Side-chain edits in a minibinder against a bacterial DUF4143 domain-containing protein

The starting design is a 93-residue helical minibinder that rests its first two helices on the target, a bacterial DUF4143 domain-containing protein. All structures and binding changes described here are computed predictions, not experimental observations.

Target sequence: MVPSWLTVFERFFLVFRIRPFTKRISRSLMKEPKIYFYDYCRVKNDALRFENMVAVELNRAVTLWTDFGLGEYELWYLRNKEKEEVDFLITESGSPRFMVEAKLSDTNVSPHLIKFQRVLDIPAIQLVNKPDIARKIRNRSNSVLIVSAADWLCCLN

Starting design: SDPFEEILTFFLKKKYLKIDSFLTKQPSIDEEKAKRIIERFKKQLRAIKKIAKRLGFEKVYEIAEQFLNYLDGLGGKDVIGFEEFIKIIEEKN

This is the structural model for those sequences.
Amino acid sequence: MVPSWLTVFERFFLVFRIRPFTKRISRSLMKEPKIYFYDYCRVKNDALRFENMVAVELNRAVTLWTDFGLGEYELWYLRNKEKEEVDFLITESGSPRFMVEAKLSDTNVSPHLIKFQRVLDIPAIQLVNKPDIARKIRNRSNSVLIVSAADWLCCLN
Amino acid sequence: SDPFEEILTFFLKKKYLKIDSFLTKQPSIDEEKAKRIIERFKKQLRAIKKIAKRLGFEKVYEIAEQFLNYLDGLGGKDVIGFEEFIKIIEEKN
């Protein structure tokens, strides 16, 4: 079951969790959640702090979209058997809608984002902490958007 | 159409829903707080416009521009009703 200290932290909005997306919910519940701080300024590592800020903004967005009746939106992460990851996946009514990778400074498209996009065949966005970036990279029949996090995240809410 | 254009269109729809909620509650909000909320919406619409321009999404750009013009009118003029605003936007799209 959920540890009592984690339940207390969630009630005071100190942390939230996301789980790996699977086609079967039972498998997702048996896998380790990622835990993020609402106050991401406490995270010392610059790349992890950036990922945590993106997690906070995406978590707020899916909550707001669902509360406004736009649909049932949820936030997950992606991980395969090879331990490759994409930071975030957004689902609508259980169906994958788009995926998001957070990179502090790398504007070259993530190979993991490319690989997961080929499997899921949905839009993919790579957020970078650099100004004035917005460009598309072709990936077979799909595309990846590489875009400045400040601009993209500003649009969410 | 382009999936990123569809995502930005979804963000625009969300902004309409937030503005509708704000306008419904406006009598209970003081004028200075209302100005700050409107400026935040404008900032978000300018971000949508910026991305749409760089990616060539002309329809998204034009809708965001019309929305910004409407919000500019609120700052200096009487507020039109939300239903009237939606009709104007639907007729243009």

On binder helix 1, Phe4 lies among target residues 123–125, Lys136 and 143–145, while Ile7, Phe10 and Phe11 cover a hydrophobic surface that includes target Trp65 and Trp152. Binder Lys14, Lys15 and Lys18 hydrogen-bond to the backbone of the target's C-terminus. Helix 2 runs from target Cys154 past Asp151 to Ala134 and Leu145.

Round 1. Asp2 to Glu, Phe4 to Leu and Leu55 to Phe together sharply decrease predicted affinity. The original residues supply a salt bridge to target Lys136, a ring against the target's strands, and packing on target Ala134, Arg135 and Leu145, respectively. The variant cannot be placed reliably, so the loss of the ring at position 4 is only one possible cause.

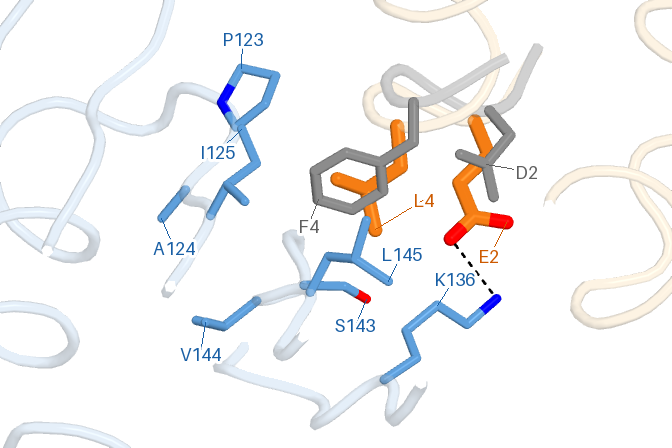
Phe4 to Leu and Asp2 to Glu near target Pro123, Lys136 and Leu145, with old side chains gray, new ones orange and target residues blue. Only one of the repeated predictions is pictured each time, with dashes for its possible hydrogen bonds; the discussion ignores those that don't recur across predictions.

Round 2. Ala47 to Ser is expected to reduce affinity. Serine keeps alanine's contact with target Cys154 and adds Asp151, while binder Ile7 loses target Phe98, and binder Lys14 and Lys18 stop packing against target Asn157. The local contacts offer no clear explanation.

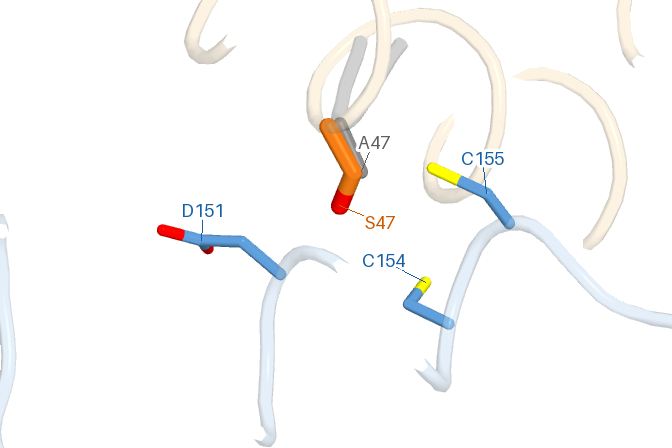
Ala47 to Ser beside target Asp151, Cys154 and Cys155.

Round 3. Leu8 to Pro gives a far poorer predicted binder. The leucine only grazes target Trp152, and the variant has no dependable binding pose. Proline lacks the amide hydrogen that a helix needs, so it probably distorts helix 1 between the interface residues Ile7 and Phe11.

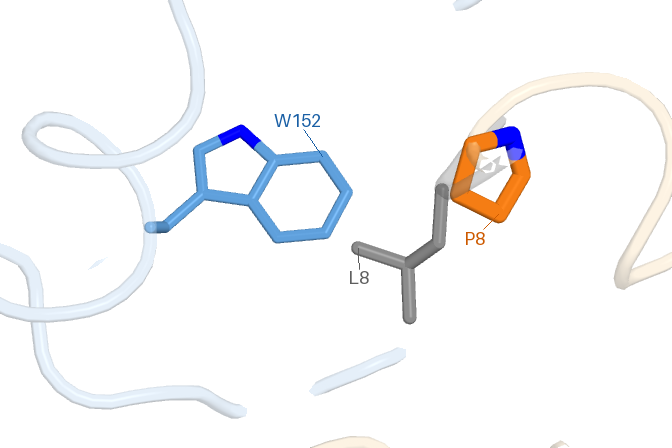
Leu8 to Pro near target Trp152, with the variant laid onto the earlier pose.

Round 4. With Ile51 to Val, Arg54 to Glu and Leu55 to Arg, predicted affinity decreases steeply. No trustworthy complex emerges. The edits shorten a side chain that rests on target Val147 and Trp152, put an acid beside target Asp132, and bring a charge to target Leu145 and Arg135. Any of these could be costly.

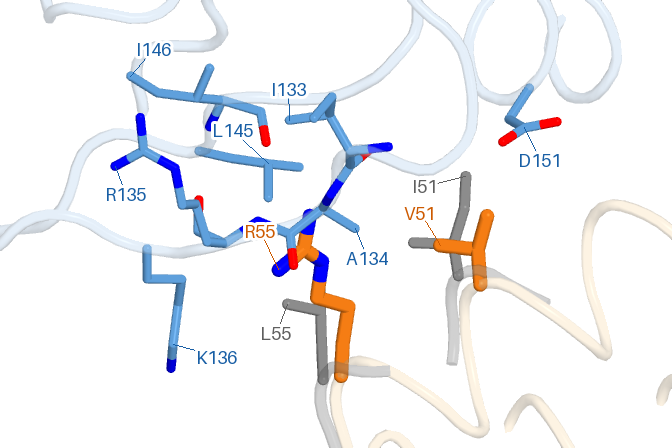
Leu55 to Arg and Ile51 to Val, laid onto the earlier pose, near target Ala134, Arg135, Leu145 and Asp151.

Round 5. Ile7 to Trp, Leu8 to Ile and Arg54 to Ile are expected to reduce affinity greatly. Trp7 gives up target Pro123 but reaches Trp65, Ile125 and Leu156, while binder Phe10 loses target Trp65 and binder Lys14 loses target Asn157. Ile8 makes no lasting contact, and Ile54 keeps target Ala134 but not Asp132. The bulky indole may displace its neighbors, though the edits cannot be separated.

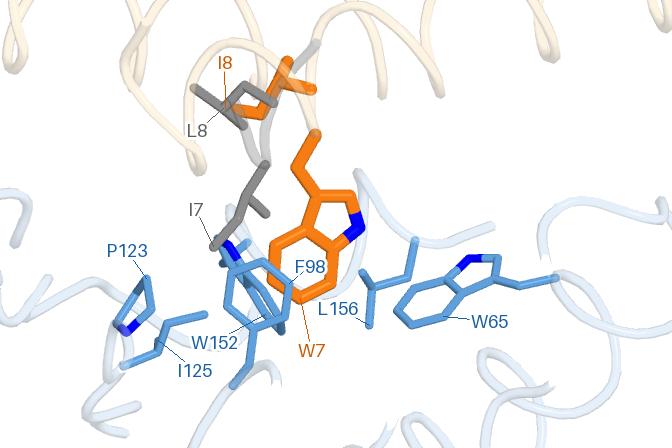
Ile7 to Trp and Leu8 to Ile near target Trp65, Phe98 and Trp152.

Round 6. Arg54 to Lys leaves predicted affinity essentially unchanged. Lysine still lies against target Asp132 and Ala134 but lacks arginine's hydrogen bond to the Asp132 backbone. That bond seems dispensable when a long, positive side chain remains. The starting sequence is still the working design.

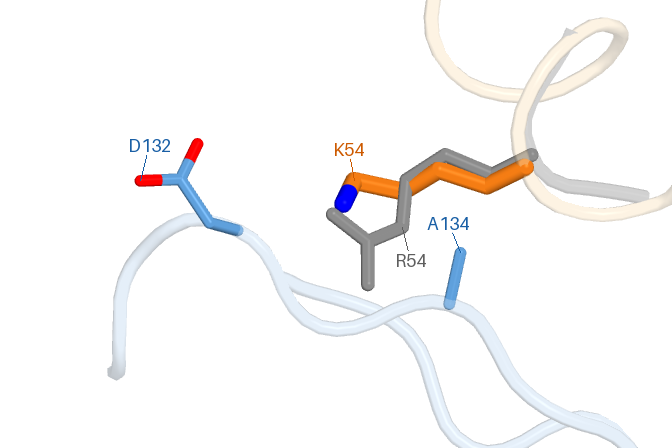
Arg54 to Lys beside target Asp132 and Ala134.

Round 7. Phe4 to Tyr is expected to enhance affinity. The ring keeps its packing and gains hydrogen bonds to the backbones of target Ala124 and Ser143. Elsewhere, binder Leu17 replaces Lys18 against target Phe68, and binder Ile7 loses target Phe98. The benefit probably comes from a hydroxyl satisfying polar backbone groups at no cost to the ring's fit. Tyr4 enters the working design.

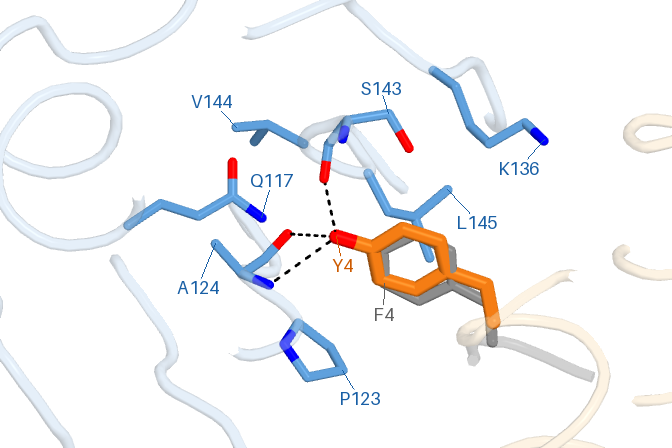
Phe4 to Tyr among target Pro123, Ala124, Ser143 and Leu145.

Round 8. Lys18 to Gln, Lys43 to Arg and Glu90 to Leu yield a better predicted binder. Gln18 retains the hydrogen bond to the target's Asn157 backbone and now packs against Phe68 instead of Asn157. Arg43 only brushes target Cys154, where lysine sat closely, and position 90 on helix 4 has no stable target contact before or after. A neutral amide may suit the aromatic surface, but no edit can be credited alone. All three join the working design.

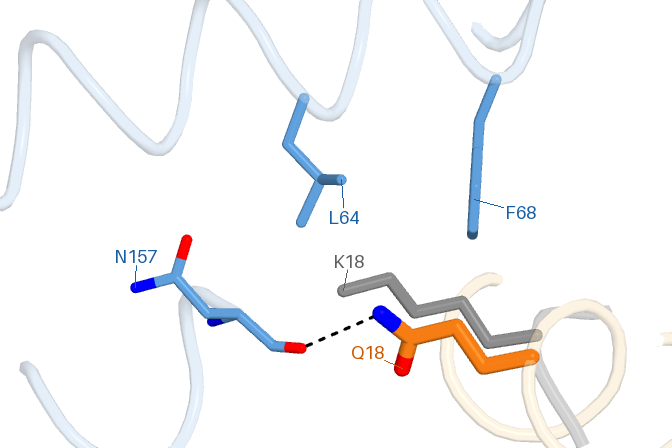
Lys18 to Gln near target Leu64, Phe68 and Asn157.

Round 9. Ser21 to Asp, Glu31 to Lys and Ile86 to Leu make little difference to predicted affinity. Neither the old nor the new residues touch the target consistently, which probably explains why the altered charges are tolerated. The edits are not kept.

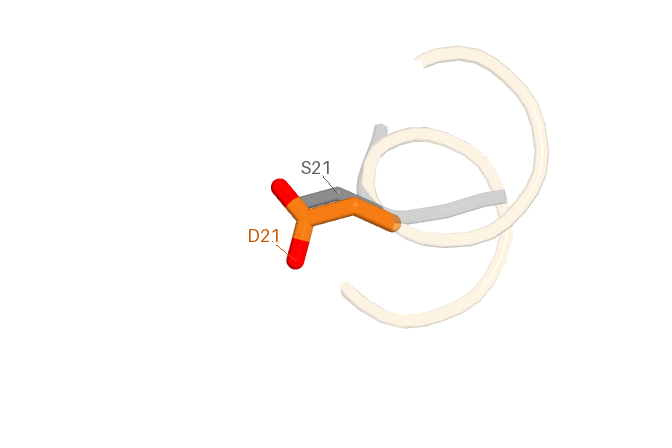
Ser21 to Asp, with no target residue close enough to draw.

Round 10. After Arg43 to Gln, predicted affinity holds steady. Both side chains just skim target Cys154, so a positive charge here appears unnecessary. The working design retains Arg43.

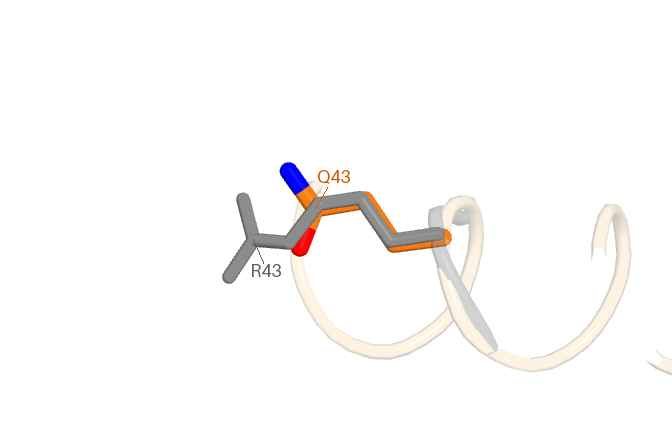
Arg43 to Gln, with no target residue within drawing range.

Round 11. Ser21 to Asp, now alone, gives a comparable predicted binder. Aspartate reaches target Phe68, which serine does not, but a carboxylate probably gains little from an aromatic ring. Ser21 stays.

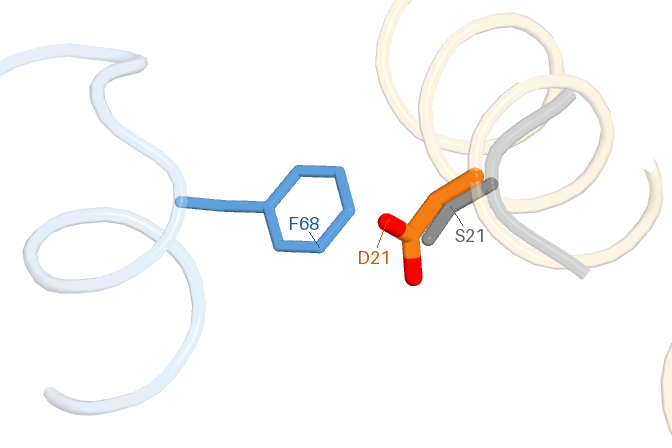
Ser21 to Asp beside target Phe68.

Round 12. Predicted affinity decreases heavily with Asp2 to Glu, Phe11 to Trp and Ile51 to Thr. Glu2 preserves the salt bridge to target Lys136. Trp11 holds target Trp65, Trp152 and Leu156 but loses Cys155, and Thr51 abandons target Val147 and Trp152, scarcely meeting Asp151. Binder Arg40 and Arg54 gain polar contacts, which do not compensate. Disturbed hydrophobic packing is a plausible cause, though no single edit is isolated.

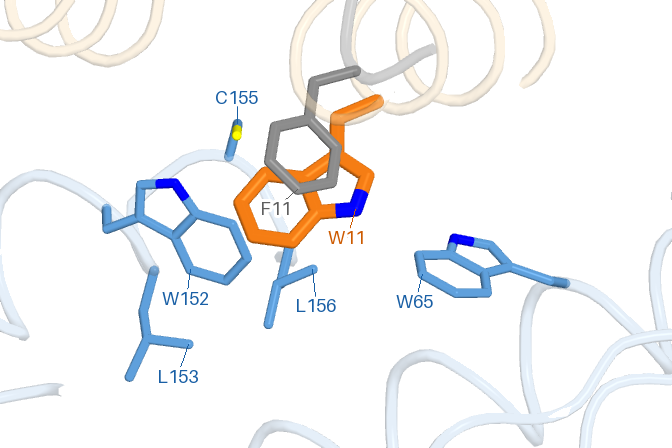
Phe11 to Trp among target Trp65, Trp152, Cys155 and Leu156.

Round 13. Ala47 to Ser, revisited in the current working design, is neutral for predicted affinity. Both residues contact target Asp151 and Cys154, and the helix 1 losses of round 2 do not recur. Serine's effect may depend on its background, but it helps in neither case, and Ala47 remains.

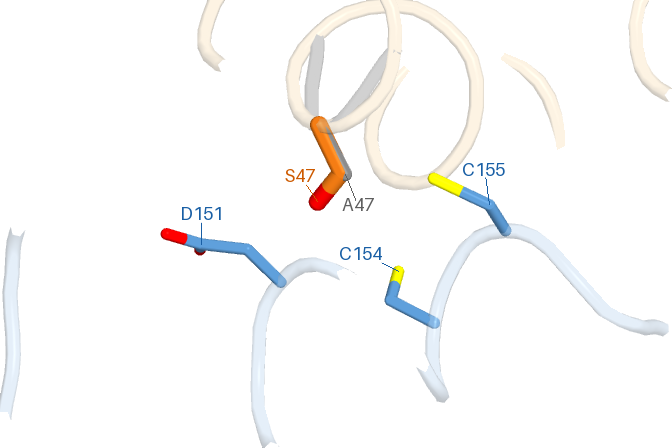
Ala47 to Ser next to target Asp151, Cys154 and Cys155.

Round 14. Lys14 to Ala, Glu39 to Arg and Tyr61 to Val leave predicted affinity about level. Ala14 forfeits lysine's hydrogen bonds to the backbone of target residues 155–157 and hardly reaches target Trp65 and Leu70. Positions 39 and 61 stay clear of the interface. New packing by binder Leu17, Gln18 and Ser21 on target Leu70, Leu64 and Phe68 may offset the loss, or those bonds may contribute little. The edits are dropped.

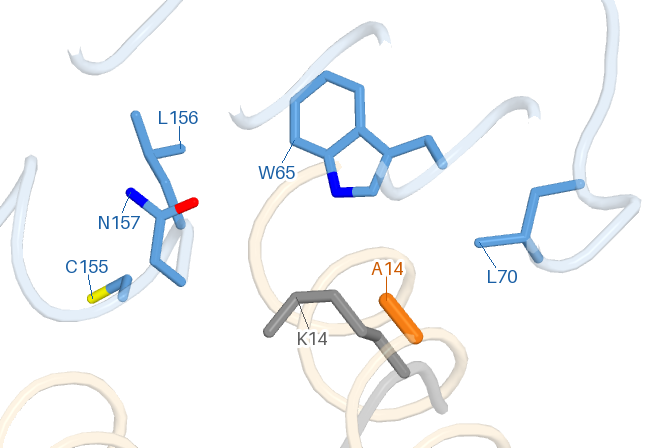
Lys14 to Ala near target Trp65, Leu70 and Asn157.

Round 15. Glu6 to Gln has no appreciable effect on predicted affinity. Although on helix 1, neither side chain engages the target steadily, so the charge seems unimportant. Glu6 is retained.

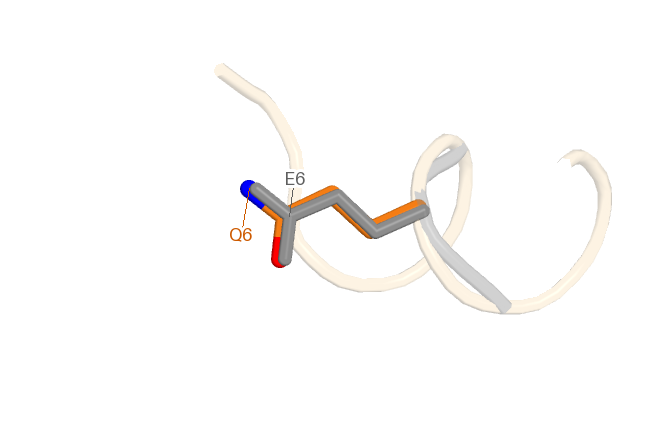
Glu6 to Gln, with no target residue near enough to show.

The best design is that of round 8, carrying Tyr4, Gln18, Arg43 and Leu90. It is a better predicted binder than the start, and its interface is modelled with confidence.

Final design: SDPYEEILTFFLKKKYLQIDSFLTKQPSIDEEKAKRIIERFKRQLRAIKKIAKRLGFEKVYEIAEQFLNYLDGLGGKDVIGFEEFIKIILEKN

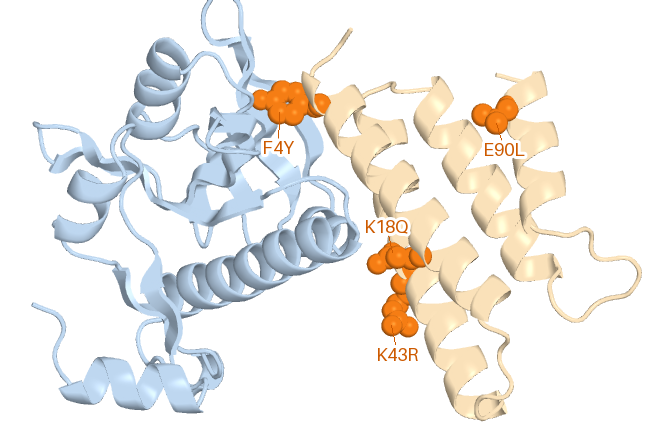
The final complex, with the target pale blue, the binder pale orange and side chains that differ from the start as orange spheres.

For this target, the predictions favor tyrosine at binder position 4, packing on the strands and hydrogen-bonding to target Ala124 and Ser143. They favor keeping the hydrophobic Ile7, Phe10, Phe11, Ile51 and Leu55 over the surface spanning target Trp65, Trp152 and Leu145, although the evidence comes from contacts and combined edits. Binder position 54 accepts arginine or lysine near target Asp132, position 47 does best overall as alanine, and Gln18 beside target Phe68 belongs to a favorable combination. Positions 6, 21 and 43 are permissive, and Lys14 appears replaceable. The predictions argue against proline within helix 1 and, less decisively, against tryptophan at 7 or 11, smaller residues at 4 or 51, nonbasic residues at 54, and phenylalanine or arginine at 55.